User: The target is an N-acetyltransferase from Robiginitomaculaceae.

Target sequence: MTFILETERLVLRHIDPITDFEPWAACFGDPDVMAGLGGGAGLNRAQAWRNMASCIGHQSIRGYGFYSVIEKSSGQWVGRVGHWNPEGWPEPEVGWTIYKPYWRKGFATEAARACLDYAFNELGWPRAVHTIAKDNVASIKTAERLGSALLYEIPNIPAISDDPHYVYGQSNPKLT

Starting minibinder: MTQFDIFIRQFERWVEENRDYYDESDLEEHESLLKEAREMAKSIGDDDAEASRKFFREMFRAMREFERRARDRKRRR

The predicted pose of the binder on its target:
Amino acid sequence: MTFILETERLVLRHIDPITDFEPWAACFGDPDVMAGLGGGAGLNRAQAWRNMASCIGHQSIRGYGFYSVIEKSSGQWVGRVGHWNPEGWPEPEVGWTIYKPYWRKGFATEAARACLDYAFNELGWPRAVHTIAKDNVASIKTAERLGSALLYEIPNIPAISDDPHYVYGQSNPKLT
Amino acid sequence: MTQFDIFIRQFERWVEENRDYYDESDLEEHESLLKEAREMAKSIGDDDAEASRKFFREMFRAMREFERRARDRKRRR
Repeated sequence: MTFILETERLVLRHIDPITDFEPWAACFGDPDVMAGLGGGAGLNRAQAWRNMASCIGHQSIRGYGFYSVIEKSSGQWVGRVGHWNPEGWPEPEVGWTIYKPYWRKGFATEAARACLDYAFNELGWPRAVHTIAKDNVASIKTAERLGSALLYEIPNIPAISDDPHYVYGQSNPKLT
Repeated sequence: MTQFDIFIRQFERWVEENRDYYDESDLEEHESLLKEAREMAKSIGDDDAEASRKFFREMFRAMREFERRARDRKRRR
């Protein structure tokens, strides 16, 4: 069990529900961010609160979850990245959402690589996946940079999206 | 509450939750590290990127070492 991960530029730490809520709400309130998640409009504050609370709850239920991603140089919250497997999910996922001002800096790839390494080396996952809305070109490219490939498609994500998704992923190199 | 304060609090919580794997020497070292971290956090200016990176690097190193000690001692039990 670990309580944080570190990369060259980033720290991935547990969500702090008091301090992190404002940047979380700003991030998920952005319709451009939500479009990449298969949604339409940005979340209002009540929806963002429930979204953050579910990520905290997931950590309590599974013993892993999404982390708040902090840029070391500025101390700023730049997104959430981590491990995700709620009830009904296709397979255990390494997923990411980066706050729009921090896009195109390679942060999703950098953070997700650390989460993949942890999933394979510490959680013992035989495979890790990424569920990606079909028109989310940026996330497809991130998955490919991580060395993941298209595995299959799903028609929807129950309780989350009515839209079809790609399932990208890769096998644990220590088990294959 | 700053990002530095959040990390200090998370280190405190982790050590308390894993207290059974630490002896008195570890706990004395932990308190010393917290004191140093709090002093460092107070001295970091809003735009001091290098001081901010140093804080996270040193804090992460300390947290990793305490995690390693707990993991090693858990394996021996």

All structures and binding outcomes here are predicted rather than measured.

Say what the binder mutation A49M does to the interaction with the target.

Reply: It is predicted to loosen the interaction. Ala49, in the binder's third helix, rests against target Ser73. Methionine reaches no new partner, and binder Gln10 stops packing against target Arg13, so the extra bulk seems to offer nothing beside this loop.

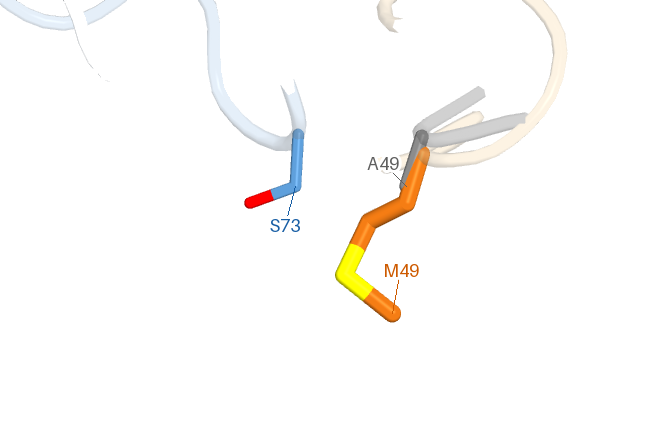
A49M beside target Ser73, with the old side chain in gray, the new one in orange and the target in blue. Dashes in these pictures mark polar contacts in a single prediction; the text goes by what most predictions agree on, which may be fewer bonds.

User: If Q3E went into the binder, would the complex be more or less stable?

Reply: Less stable, by prediction. Gln3, in the binder's first helix, hydrogen-bonds to target Arg13 and touches target Ile70 and Gly75. Glutamate keeps those neighbours and makes a salt bridge with Arg13, but lies near target Asp20, whose like charge may outweigh the gain. Binder Glu67 also loses its hydrogen bond to the backbone of target Thr2.

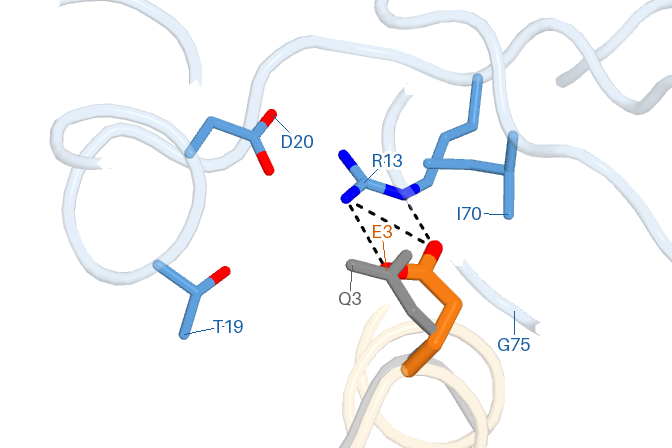
Q3E among target Arg13, Thr19, Asp20, Ile70 and Gly75.

User: How would you characterise the impact of Q10K on the bound state?

Reply: The modelled bound state is greatly destabilised. Binder Gln10, in the first helix, lies against target Arg13 and hydrogen-bonds to the backbone of target His14. The lysine variant cannot be placed reliably on the target, perhaps because it brings a positive charge beside Arg13 and gives up the amide's hydrogen bond.

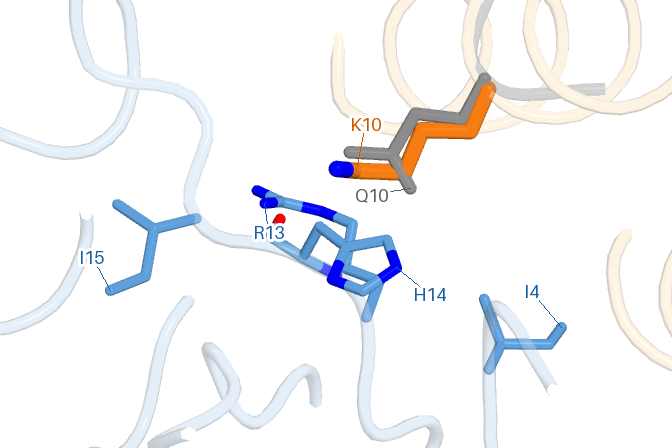
Q10K laid onto the earlier design's pose, with target Ile4, Arg13, His14 and Ile15.

User: True or false: relative to the best design so far, I6L would favor binding.

Reply: False; it is expected to disfavor binding strongly. Binder Ile6, in the first helix, fits against target Arg13, Asp16 and Thr19, while the leucine variant has no dependable bound arrangement. The two side chains are the same size but branch differently, which suggests a problem of shape.

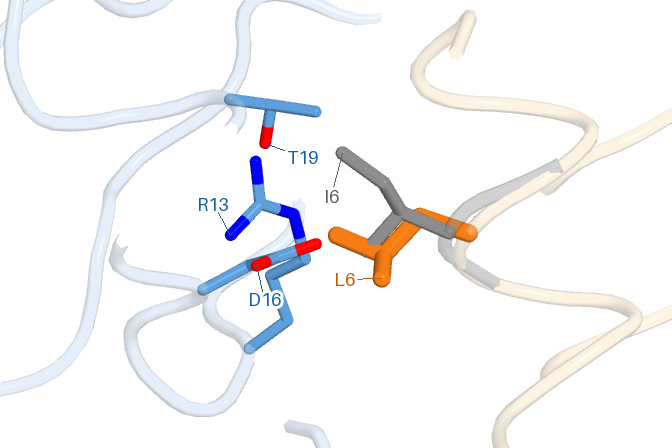
I6L with target Arg13, Asp16 and Thr19.

User: After E67P, does the binder bind more or less avidly?

Reply: Less avidly, the prediction suggests. Binder Glu67, in the third helix, hydrogen-bonds to both the side chain and backbone of target Thr2. Proline trades these bonds for contact with target Phe3 and may also strain the helix. A new contact between binder Phe7 and target Ile70 apparently does not compensate.

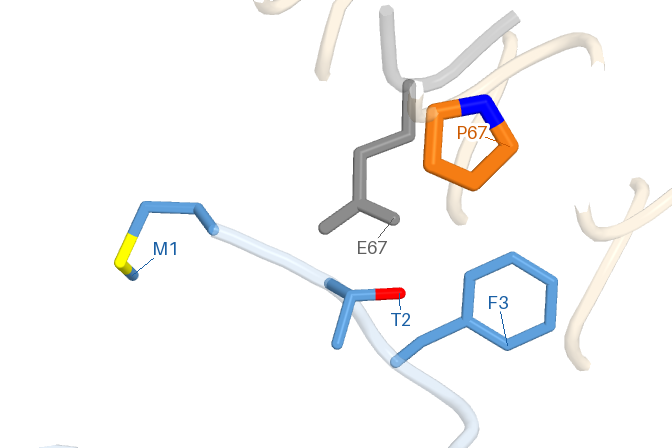
E67P near target Met1, Thr2 and Phe3.

User: Say what M63K does to the interaction.

Reply: It loosens the predicted interaction severely. Binder Met63, in the third helix, nestles against target Phe3 and Ile4. With lysine, no trustworthy complex emerges, probably because burying a charge against these nonpolar residues is costly.

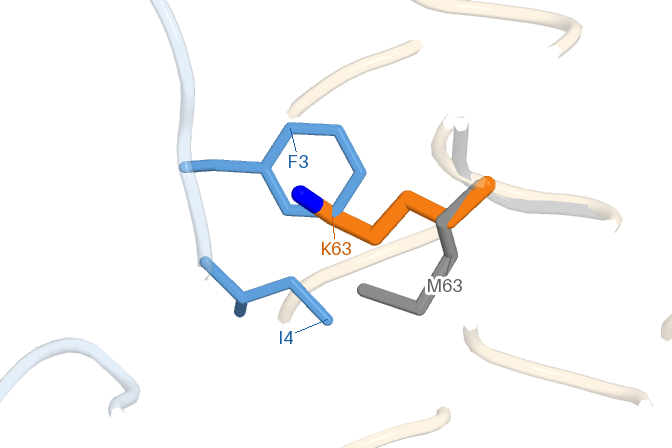
M63K laid onto the earlier design's pose, with target Phe3 and Ile4.

User: With F56I in the binder, would the complex be more or less stable?

Reply: About equally stable, as modelled, so the starting design remains the best so far. Binder Phe56, in the third helix, touches target Val11, Lys72 and Gly75, and isoleucine keeps the first two. Binder Ser52 gains a hydrogen bond to the Gly75 backbone, while binder Gln10 loses its packing against target Arg13. A ring seems dispensable here.

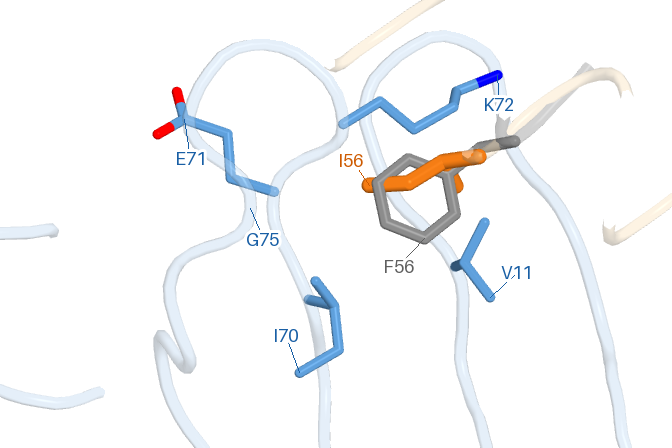
F56I among target Val11, Ile70, Glu71, Lys72 and Gly75.

User: How would you characterise the effect of F7Y on the bound state?

Reply: The bound state is predicted to be destabilised. Binder Phe7, in the first helix, sits against target Ile4, Val11 and Arg13, but tyrosine retains only Arg13. The binder shifts: its Met63 reaches target Met1, its Gln3 and Gln10 lose their hydrogen bonds to the target, and Gln3 leaves target Ile70. The added hydroxyl probably fits poorly into this largely nonpolar patch.

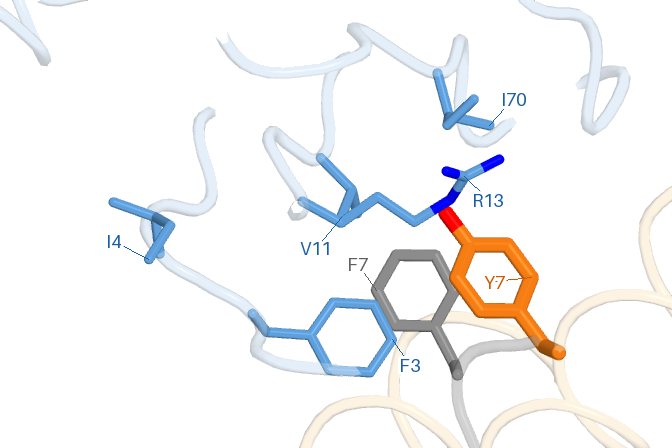
F7Y with target Phe3, Ile4, Val11, Arg13 and Ile70.

User: True or false: F7R would favor binding over the best design so far.

Reply: False; computed binding is far weaker. This variant has no reliable placement from which to read contacts. Arginine likely sacrifices the ring's fit against target Ile4 and Val11 while also repelling target Arg13.

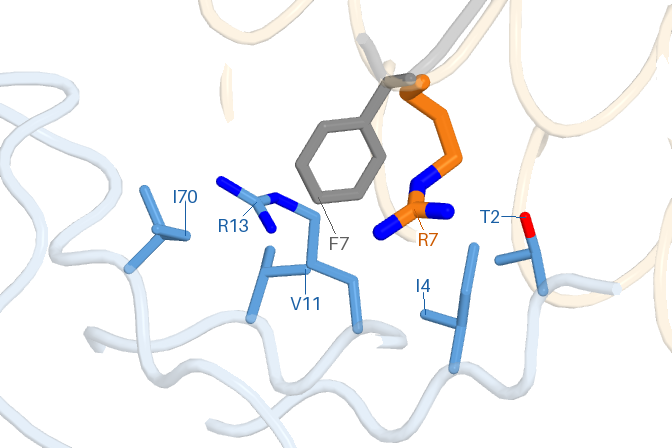
F7R with target Thr2, Ile4, Val11, Arg13 and Ile70.

User: After W14F, is the target bound more or less avidly?

Reply: More avidly, by prediction, and this variant becomes the best design so far. At binder position 14, in the first helix, either ring meets target Phe3. The smaller one may let the surfaces settle together: binder Phe7 gains contact with target Ile70, binder Arg64 with target Ile4, and binder Glu67 with target Phe3, although Glu67 loses its hydrogen bond to the backbone of target Thr2.

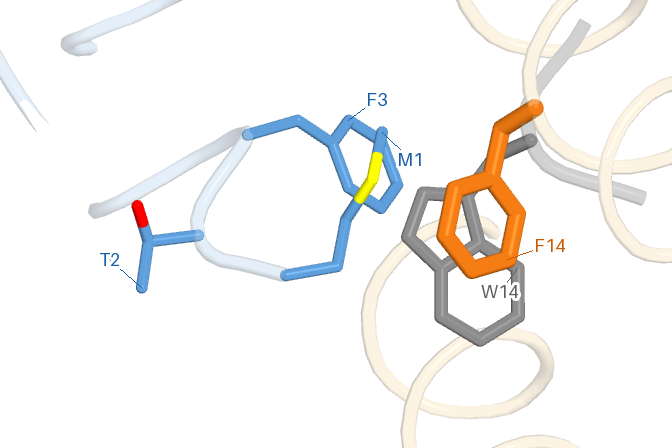
W14F beside target Met1, Thr2 and Phe3.

User: With W14F kept, say what I6S does to the interaction.

Reply: Nothing notable; the predicted interaction holds, and the mutation is not kept. Where isoleucine only packed, serine hydrogen-bonds to target Arg13 and Asp16 and still touches target Thr19. Binder Gln3 gains a hydrogen bond to target Asp20, while binder Arg64 leaves target Ile4. The polar gains may roughly balance the lost packing.

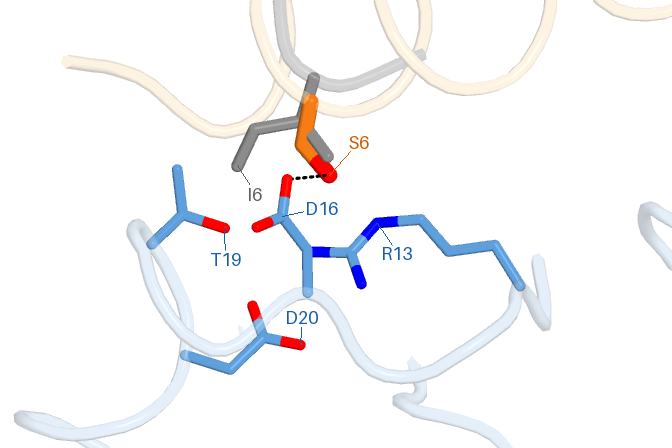
I6S among target Arg13, Asp16, Thr19 and Asp20.

User: If R53A went in, would the complex be more or less stable?

Reply: It is expected to be less stable. Binder Arg53, in the third helix, lies along target Lys72 and Ser73. Alanine still touches Lys72 and forms a hydrogen bond with it, backbone to backbone, but no longer reaches Ser73. The longer side chain may help by covering more of this loop.

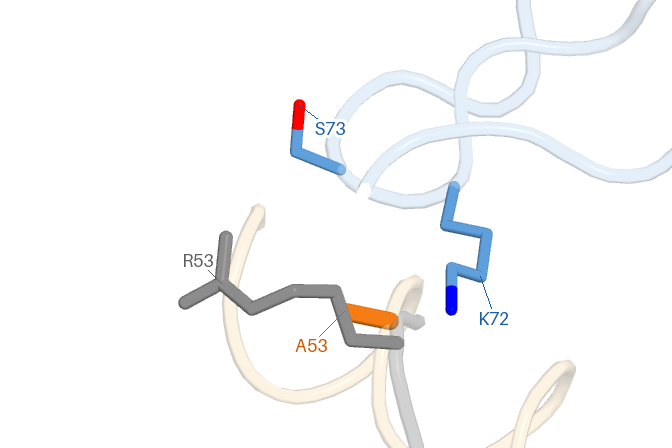
R53A beside target Lys72 and Ser73.

User: How would you describe the impact of R57D on the bound state?

Reply: The computed bound state is stabilised, so R57D joins W14F in the best design so far. Binder Arg57, in the third helix, only grazes target Glu6. Aspartate settles against target Lys72 and forms a salt bridge with it, which seems to outweigh having the negative Glu6 nearby.

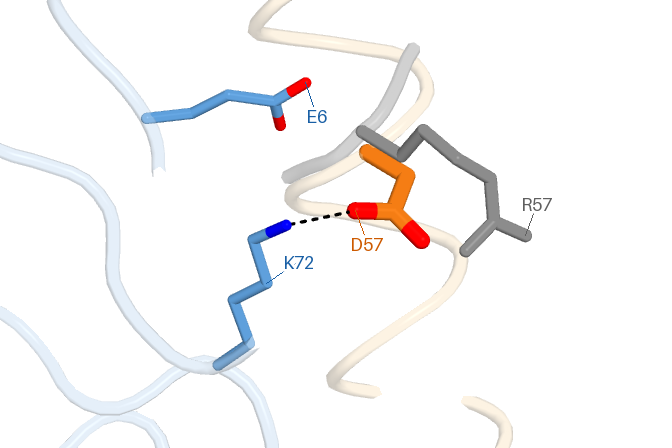
R57D with target Glu6 and Lys72.

User: True or false: on top of that design, F14L would favor binding.

Reply: False; it is predicted to weaken binding sharply. Leucine loses the contact that binder Phe14 makes with target Phe3 and merely brushes target Thr2. Binder Met63 also parts from Phe3, and binder Arg64 from target Thr2 and Ile4. Since tryptophan and phenylalanine both reach Phe3, an aromatic ring probably helps hold this end of the interface together.

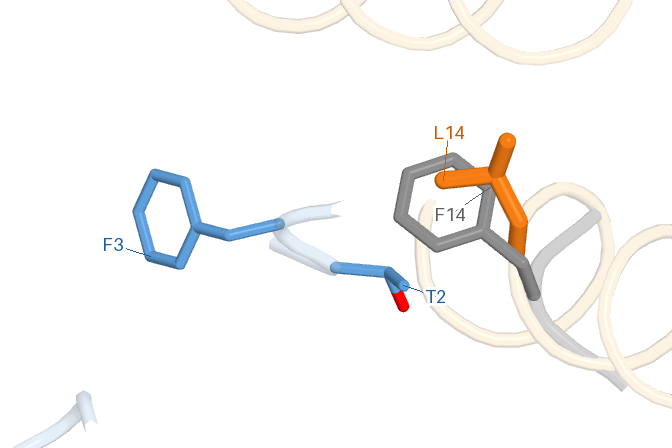
F14L near target Thr2 and Phe3.

User: After I6V, does the binder bind more or less avidly?

Reply: More avidly, as modelled, and I6V is kept alongside W14F and R57D. Valine touches target Arg13, Asp16 and Thr19 just as isoleucine does, so the contacts do not explain the gain. With serine tolerated and leucine strongly disfavored, the site may prefer a compact side chain.

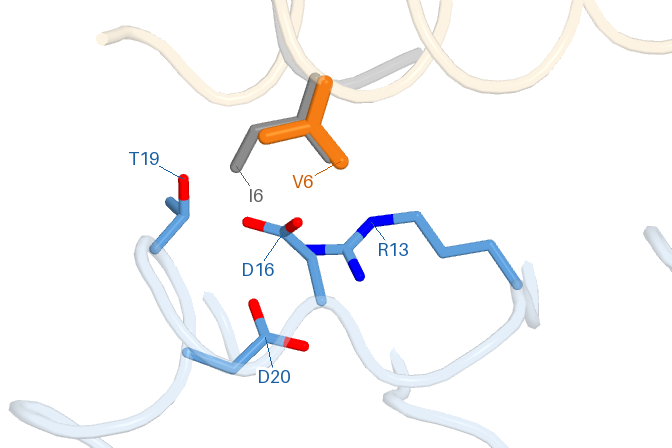
I6V among target Arg13, Asp16, Thr19 and Asp20.

User: Say what F7D does to the interaction.

Reply: It loosens the predicted interaction, so binder Phe7 stays. Aspartate makes a salt bridge with target Arg13 but gives up the ring's packing against that residue and target Ile4, Val11 and Ile70. Charge pairing apparently cannot replace the nonpolar fit.

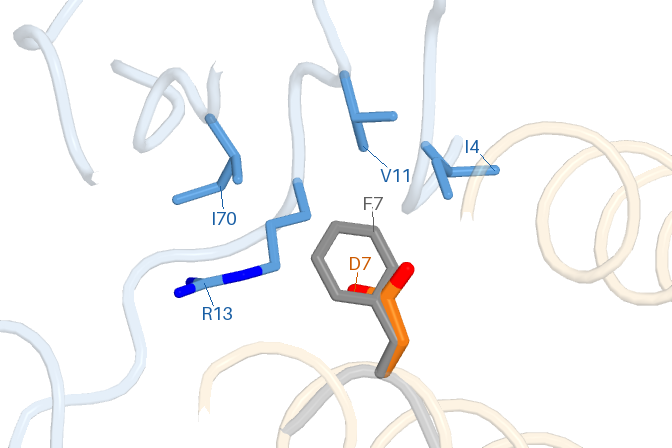
F7D with target Ile4, Val11, Arg13 and Ile70.

User: Which design is best overall, and what does this target want from a binder?

Reply: The best carries I6V, W14F and R57D. It is predicted to bind far better than the starting design, and its interface is modelled with confidence.

Its sequence is: MTQFDVFIRQFERFVEENRDYYDESDLEEHESLLKEAREMAKSIGDDDAEASRKFFDEMFRAMREFERRARDRKRRR

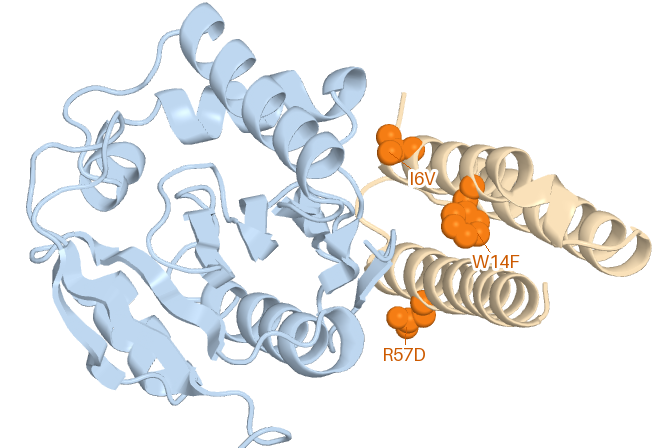
The whole final complex, with the target in pale blue, the binder in pale orange and the side chains changed by I6V, W14F and R57D as orange spheres.

The predictions favor a nonpolar core supplied by the binder's first and third helices. Phenylalanine is preferred at binder position 7, over target Ile4, Val11, Arg13 and Ile70, and at position 14, against target Phe3. Binder Met63 covers target Phe3 and Ile4, and binder position 56 accepts phenylalanine or isoleucine. Binder Phe60 lies across target Ile4, Leu5 and Glu6, though no variant tests it.

Around that core, they favor a compact valine at binder position 6, neutral glutamines at 3 and 10, a small alanine at 49 and a long arginine at 53. Acidic residues suit binder position 57, pairing with target Lys72, and position 67, hydrogen-bonding to target Thr2.

In the binder, the predictions argue most strongly against leucine at 6 or 14 and positive charge at 7, 10 or 63. They also disfavor tyrosine at 7 and proline at 67. A new salt bridge is not enough by itself: the one at 57 replaces a marginal contact and is favored, while those to target Arg13 from binder positions 3 and 7 replace an existing hydrogen bond or nonpolar packing and are disfavored.